# Reading the interface between a minibinder and shikimate kinase

Target, a bacterial shikimate kinase: MTSPPAIVLVGFMGTGKSAVSQILAGQLGWQHLDTDALIVQRAGKPIPAIFAEEGEPHFRDLETQVIRALAGTKDAVVATGGGCVMRVDNIRALRELGMVVNLAARPEVILSRCGGDTGRPLLQTENPLARIHDLLALRAPLYAMAHHTVDTSDLGVAEVAEAILHLMPGRTP

Starting minibinder, 78 residues: SRFLEMYDKLAKMSDKNLEKLKGELQKILRILEKALAKVDPDSERGRKLRFQIRVTRDTIIAIMMILAKNAGREPFSQ

In silico complex, binder last:
């Protein structure tokens, strides 16, 4: 009965990917990897600087490079950026790496978790709740390519990690 | 998955044909949305319309992703 070689967390901002991935890695005795941290390491500058100086396509190319470099990694929990699913090649690579779990939350919960940071440009609109709703609806088919979805809306980080542990199969065909 | 299979079929089409198909699907989407507005969304007809709308939107999204990729652009900003 072998677990998957890796667990990959995808999902929108404010769904707990970073915190859940760290807890889950600790519980499994696995390494914790964060694709945004790996992008920063590869680029030698923070993500906002990558966007400002190099542009979004360059950031997405770095993101794809980081994801491809993870091929063959075992005993890892991988947290990803919210937009990595926007390239089908990334989703395919992540699904081959391990069990992909989408962390979801209701728009009002996402806003509550992120709304205290008024420096977030994407949420600096007249109606941030509607903006989150629209982005989630737009991205829904992309996040649905995950093997599983866990609704985090009414769960704490430890409860989400426990739910993910219960999704772990034995050997799959 | 069904989305990935649809994406792969659409990716074989030319950009010109993808733009044409997207335009046709956008018209269909508006018709379906107007029809849904006239019925109880939780009725059998409403549920069928919501499913058709979802499939149409998913197809448009896949086309937009393919066209953006072919143009060296990113679809949808984060």
């Amino acid at each position: 009965m072998t677990s998957p070689p890796a667990i990959v967390l995808v999902g929108f901002m404010g769904t707990g990917k970073s915190a859940v991935s760290q807890i889950l890695a600790g519980q499994l005795g696995w390494q914790h990897l964060d694709t945004d941290a790996l992008i920063v390491q590869r680029a030698g500058k923070p993500i906002p600087a990558i966007f400002a100086e190099e542009g979004e396509p360059h950031f997405r190319d770095l993101e794809t490079q980081v994801i491809r470099a993870l091929a063959g990694t075992k005993d890892a929990v991988v947290a990803t950026g919210g937009g990595c699913v926007m390239r089908v090649d990334n989703i395919r690579a992540l699904r081959e790496l391990g069990m992909v779990v989408n962390l979801a939350a209701r728009p009002e919960v996402i806003l509550s978790r992120c709304g205290g940071d008024t420096g977030r440009p994407l949420l600096q609109t007249e109606n941030p709740l509607a903006r989150i709703h629209d982005l989630l609806a737009l991205r829904a088919p992309l996040y649905a390519m995950a093997h599983h979805t866990v609704d985090t809306s009414d769960l704490g980080v430890a409860e989400v990690a426990e739910a993910i542990l219960h999704l772990m199969p034995g050997r799959t065909p | 998955s069904r989305f990935l299979e649809m994406y792969d079929k659409l990716a074989k089409m030319s950009d010109k044909n993808l733009e044409k198909l997207k335009g046709e699907l956008q018209k269909i989407l508006r018709i379906l949305e107007k029809a849904l507005a006239k019925v109880d969304p939780d009725s059998e007809r409403g549920r069928k319309l919501r499913f058709q709308i979802r499939v149409t939107r998913d197809t448009i999204i896949a086309i937009m992703m393919i066209l953006a990729k072919n143009a060296g652009r990113e679809p949808f900003s984060q």

The site on the kinase is mostly helical. Met86, Val88, Ile91, Leu138, Ala140, Pro141, Leu142, Ala144 and Met145 supply nonpolar surface, while Glu56, Arg60, Asp61, Arg87, Asp89 and Arg92 supply charge. Every structure here is computed, and every binding outcome is inferred from those models rather than measured.

Replacements are always in the binder, and each design is built from, and compared with, the best design so far.

## The C-terminal loop and helix 3

The first design makes Glu74Asp in the loop after helix 3. The starting binder has no reliable placement on the kinase, so Glu74 has no assignable partners. Predicted affinity decreases. The variant's placement is also uncertain, leaving no contacts to explain the result, and Glu74 stays.

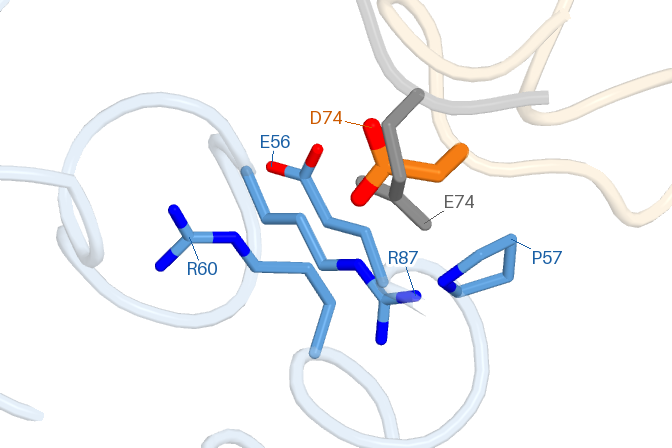
Glu74Asp near target Glu56, Pro57, Arg60 and Arg87, with the old side chain gray, the new one orange and target residues blue. These views use one predicted model apiece and draw its polar contacts as dashes; the text counts only contacts that most of the models share.

Asp58Tyr changes a helix 3 residue whose partners are likewise unknown. This is predicted to strengthen binding, and Tyr58 is carried forward. The binder now takes a defined position, with the tyrosine against target Pro141. Aromatic faces stack well on proline rings, so tyrosine probably suits this nonpolar spot better than a carboxylate does.

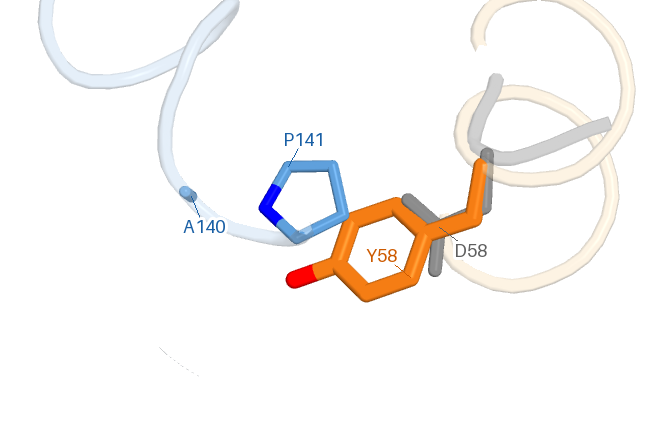
Asp58Tyr with target Ala140 and Pro141.

## Around target Met145, Asp89, Arg92 and Met86

On helix 1, Leu4Met replaces a leucine that rests on target Met145. The replacement is predicted to destabilize the complex severely, and Leu4 is retained. The binder loses its defined position, perhaps because flexible methionine holds this version of the interface less firmly than branched leucine.

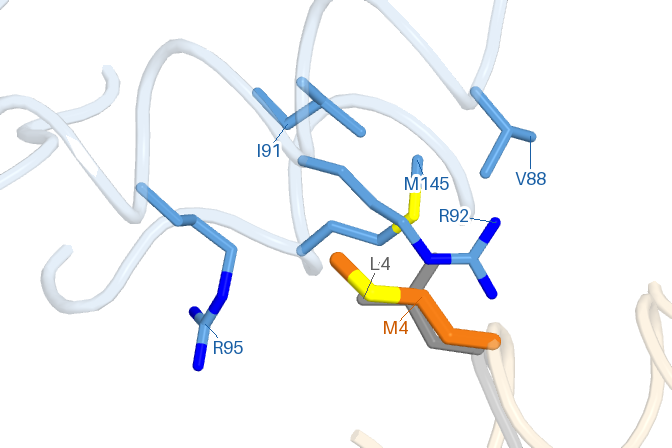
Leu4Met with target Val88, Ile91, Arg92, Arg95 and Met145.

Lys69Val swaps a helix 3 lysine, salt-bridged to target Asp89, for a short nonpolar side chain. It is expected to reduce affinity and is not kept. No dependable binding mode emerges. Valine cannot pair with the aspartate and is a poorer helix former, either of which could contribute.

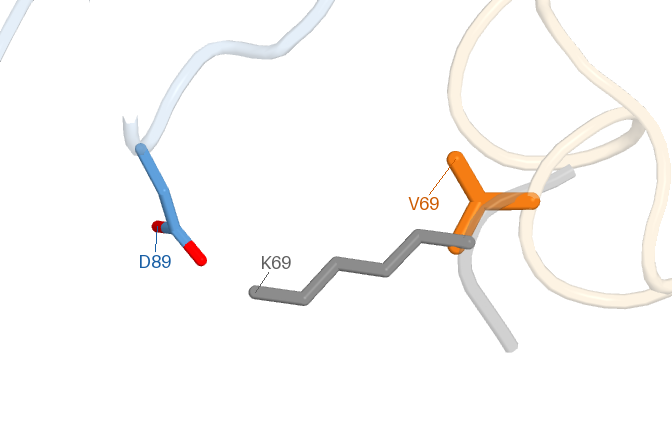
Lys69Val with target Asp89.

Leu4Ile returns to the leucine touching target Met145. Predicted affinity is essentially unchanged, so the best design so far keeps Leu4. Isoleucine reaches the same methionine, suggesting that either branched hydrophobic side chain can do this job.

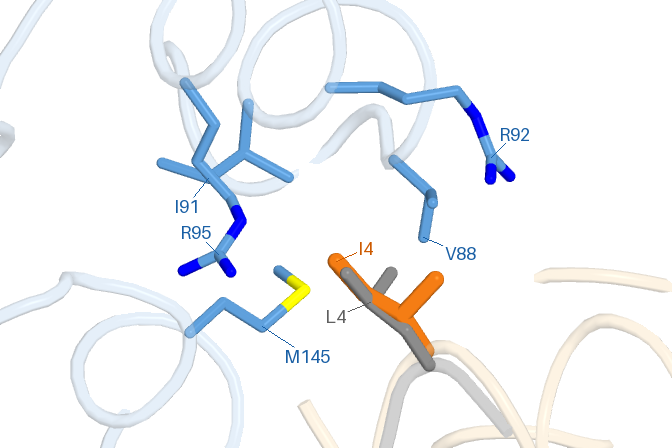
Leu4Ile with target Val88, Ile91, Arg92, Arg95 and Met145.

The next design combines Lys69Tyr and Phe76Ile. Lys69 pairs with target Asp89, while Phe76, in the loop, lies against target Met86 and Leu138. Predicted affinity decreases sharply, and both are discarded. The binder cannot be placed reliably. A charge and a loop aromatic disappear together, so the blame cannot be divided.

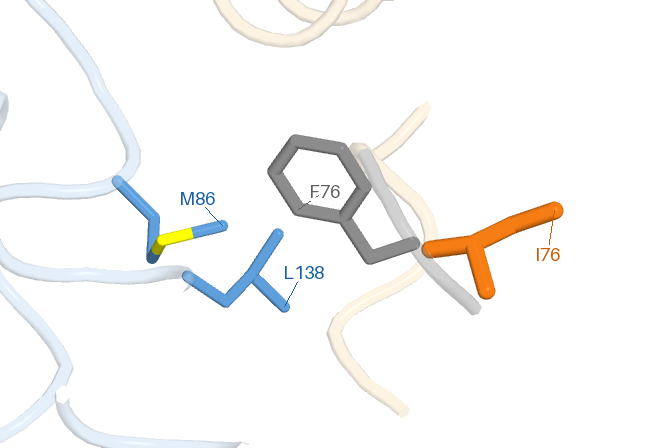
Phe76Ile with target Met86 and Leu138.

Asp8Glu lengthens the helix 1 side chain that forms a salt bridge with target Arg92. This is predicted to weaken binding, so Asp8 remains. The docking becomes uncertain although the charge is preserved, which suggests that the carboxylate's exact reach matters.

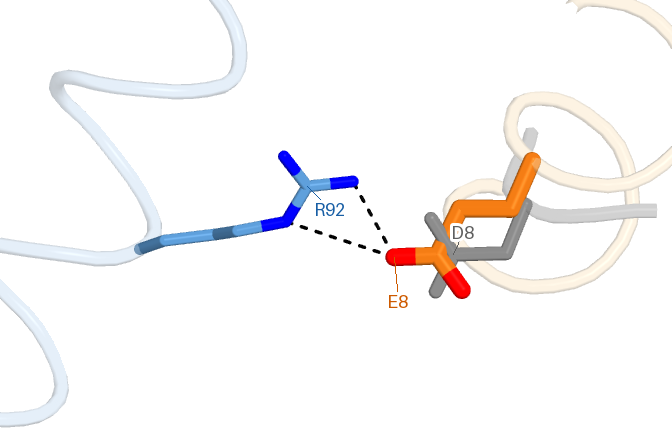
Asp8Glu with target Arg92.

Phe76Ala trims the side chain covering target Met86 and Leu138 to a methyl group. It is expected to reduce affinity greatly and is set aside. The model no longer settles on a bound arrangement, plausibly because alanine is too small to hold the loop on that patch.

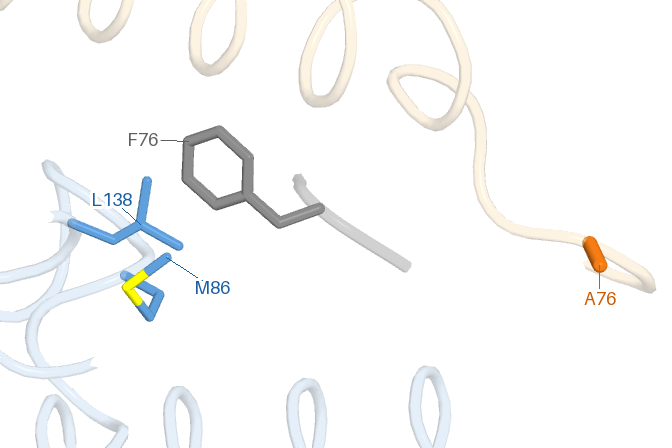
Phe76Ala overlaid on the earlier design's pose, with target Met86 and Leu138.

## The helical face and the loop beside it

Leu4Met now comes together with Ala62Phe. Leu4 contacts target Met145, whereas Ala62, on helix 3, has no consistent partner. The pair is predicted to strengthen binding substantially and becomes the best design so far.

Met4 touches target Ile91, Arg92 and Met145, and Phe62 sits against target Pro141 and Met145. Binder Phe3 leaves target Pro141 and Leu142 and picks up Ala144, while the bridge from binder Lys69 to target Asp89 is lost. The new ring probably fills space that alanine left empty. Since Leu4Met alone is unfavorable, Phe62 may either outweigh its cost or create a setting where methionine fits. Without Ala62Phe on its own, we cannot tell which.

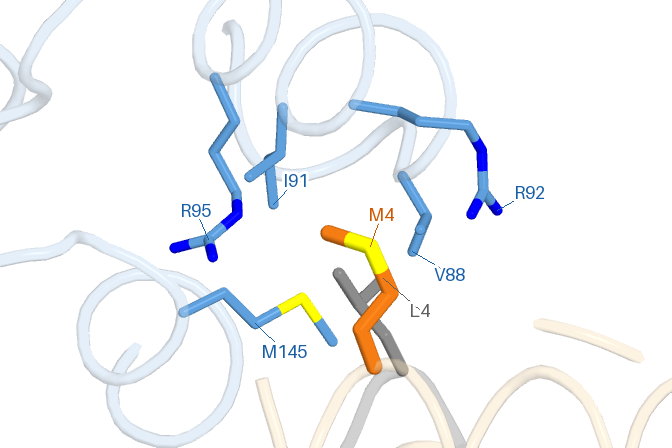
Leu4Met with target Val88, Ile91, Arg92, Arg95 and Met145.

In this background, Glu74Asp shortens a residue that touches target Glu56, Pro57 and Arg60 and pairs with target Arg87. It is predicted to destabilize the complex, and Glu74 again stays. Asp74 loses those interactions and sits near the negative charge of target Glu56, apparently too short to reach the arginine. Binder Tyr7 gains contact with target Met145 as binder Phe3 loses it, and binder Met65 and Pro75 come away from target Met86.

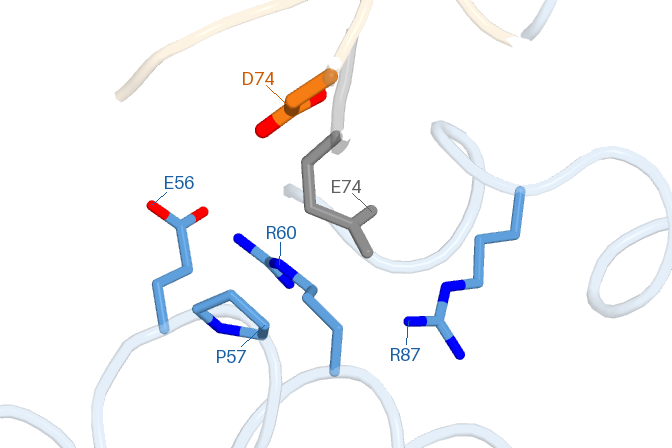
Glu74Asp with target Glu56, Pro57, Arg60 and Arg87.

Phe3Lys and Ile61Leu are made together. Phe3 contacts target Ala144 and Met145, and Ile61, on helix 3, contacts target Leu138 and Pro141. Predicted affinity decreases steeply, so neither is adopted. There is no trustworthy bound model. Placing a charge on nonpolar surface is a plausible cause, but the altered branching at position 61 could matter too.

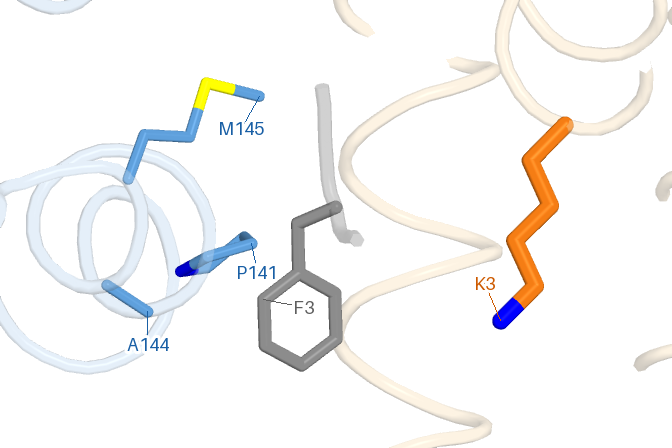
Phe3Lys overlaid on the earlier design's pose, with target Pro141, Ala144 and Met145.

Another design pairs Phe3Met with Tyr58Ala. Phe3 lies on target Ala144 and Met145, and Tyr58 on target Ala140 and Pro141. This combination is predicted to weaken binding markedly, and both rings are retained. The binder's position becomes unclear, probably from lost coverage of the target helix, though neither replacement is isolated.

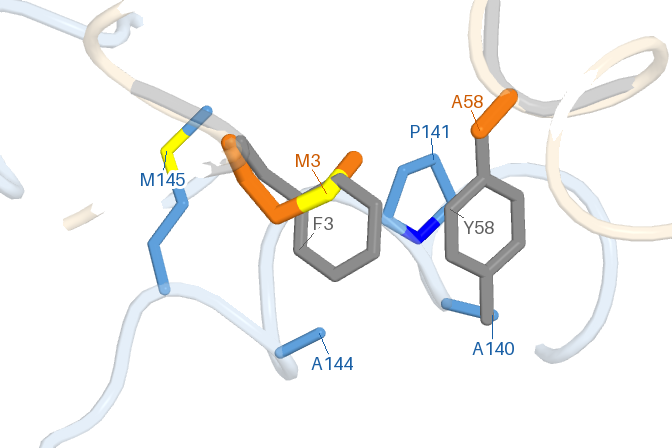
Phe3Met and Tyr58Ala overlaid on the earlier design's pose, with target Ala140, Pro141, Ala144 and Met145.

## The periphery of the interface

Glu19Lys reverses a charge on helix 2, at a position without a persistent target contact. It is expected to enhance affinity, and Lys19 joins the best design so far. The lysine has no direct partner either. Elsewhere, binder Lys69 regains its bridge to target Asp89, and binder Glu74 approaches the like-charged target Asp61. An indirect effect through overall charge or helix arrangement is possible, but the contacts do not establish one.

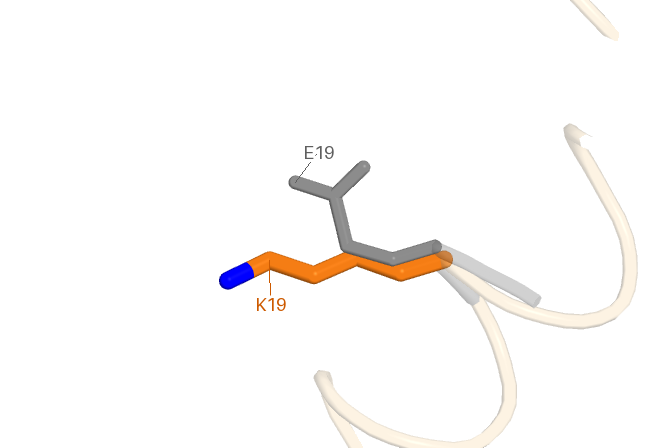
Glu19Lys, with no target residue close enough to draw.

Lys48Ile alters a helix 3 residue that also makes no regular contact with the kinase. Predicted affinity decreases greatly, and Lys48 is kept. Ile48 finds no partner, and the bridge between binder Lys69 and target Asp89 disappears. That distant change does not readily explain so large an effect.

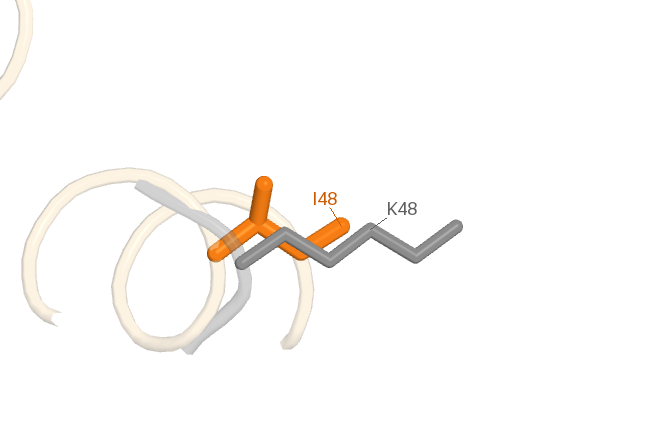
Lys48Ile, with no target residue near enough to show.

Arg2Ile and Ala11Glu change helix 1 positions that do not steadily touch the target. Together they are predicted to weaken binding and are dropped. Ile2 remains unengaged, while Glu11 forms a salt bridge with target Arg92. Glu11 might compete with binder Asp8 for that arginine, or losing Arg2 might be costly. Either way, an added salt bridge does not guarantee a gain.

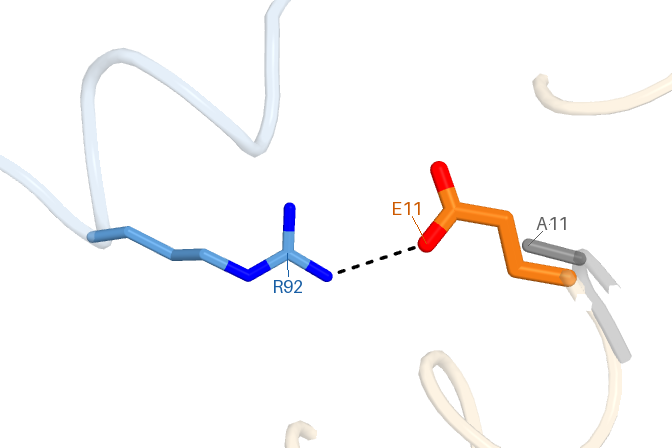
Ala11Glu with target Arg92.

## Target Arg92 and the Met86–Leu138 patch

Asp8Glu is tried in the current background, where Asp8 still pairs with target Arg92. Here it is predicted to destabilize the complex strongly, and Asp8 stays. The binding mode is again unresolved, reinforcing the inference that this position depends on length as well as charge.

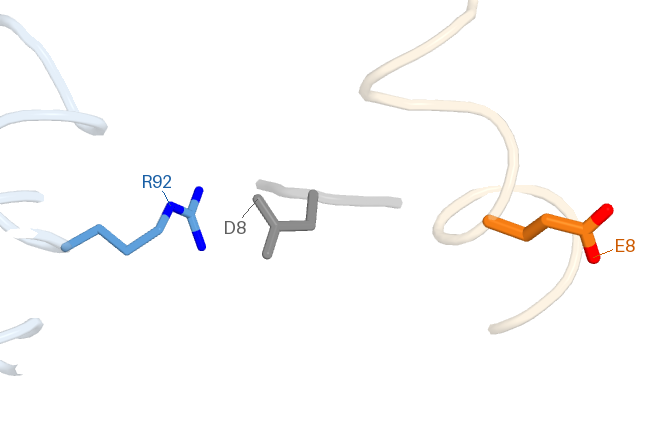
Asp8Glu overlaid on the earlier design's pose, with target Arg92.

Combining Asp8Glu with Phe76Leu changes both the partner of target Arg92 and the ring on target Met86 and Leu138. The design is expected to reduce affinity sharply and is not carried forward. It has no reliable docking. Asp8Glu alone already carries a large penalty, so this says little about the leucine.

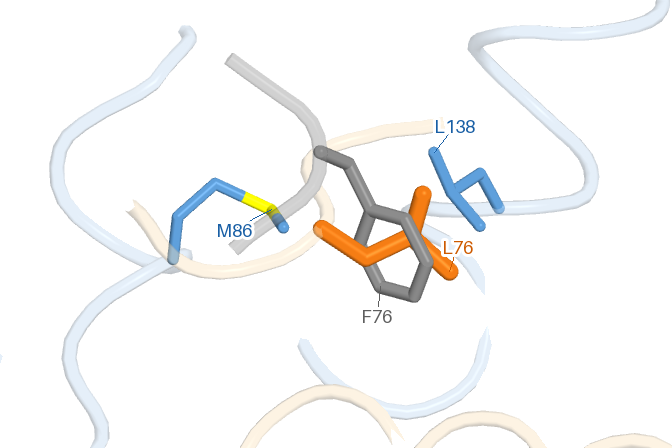
Phe76Leu overlaid on the earlier design's pose, with target Met86 and Leu138.

Phe76Leu by itself replaces only the ring spanning target Met86 and Leu138. It is predicted to weaken binding greatly, and Phe76 remains. Leu76 still touches target Met86 but no longer reaches Leu138. As with alanine, being nonpolar seems insufficient without phenylalanine's size and shape.

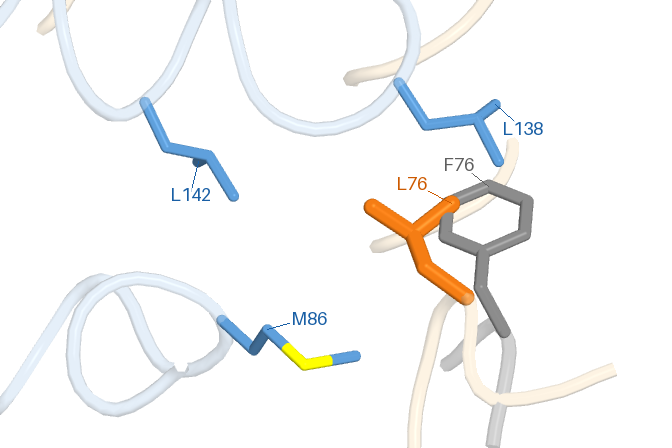
Phe76Leu with target Met86, Leu138 and Leu142.

## The interface as a whole

The best design overall carries Leu4Met, Glu19Lys, Asp58Tyr and Ala62Phe. Its interface is modelled with confidence, and its predicted affinity is far above that of the start.

Its sequence: SRFMEMYDKLAKMSDKNLKKLKGELQKILRILEKALAKVDPDSERGRKLRFQIRVTRYTIIFIMMILAKNAGREPFSQ

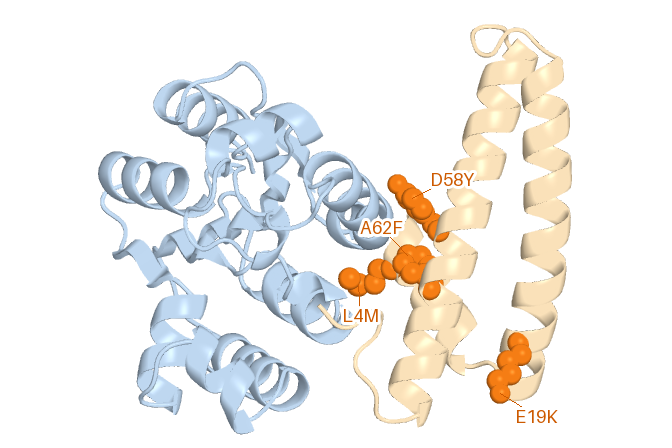
The final complex, with the target pale blue, the binder pale orange and side chains that differ from the start as orange spheres.

The predictions favor broad hydrophobic coverage of the target helix running from Leu138 to Met145. The binder provides it with aromatics at Phe3, Tyr58 and Phe62, alongside aliphatic Ile61 and Met65. Position 4 is nonpolar too, with methionine favored only in the company of Phe62. Binder Tyr7 covers target Val88, binder Pro75 meets target Met86, and position 76 does best with a ring large enough to span target Met86 and Leu138.

Around this core, the models favor complementary charges of suitable length: binder Asp8 for target Arg92, binder Lys69 for target Asp89, and binder Glu74 for target Arg87. They also prefer lysine at binder positions 19 and 48, for reasons the contacts leave open. They argue against shrinking the interface aromatics, giving up the charge at position 69, and treating aspartate and glutamate as interchangeable.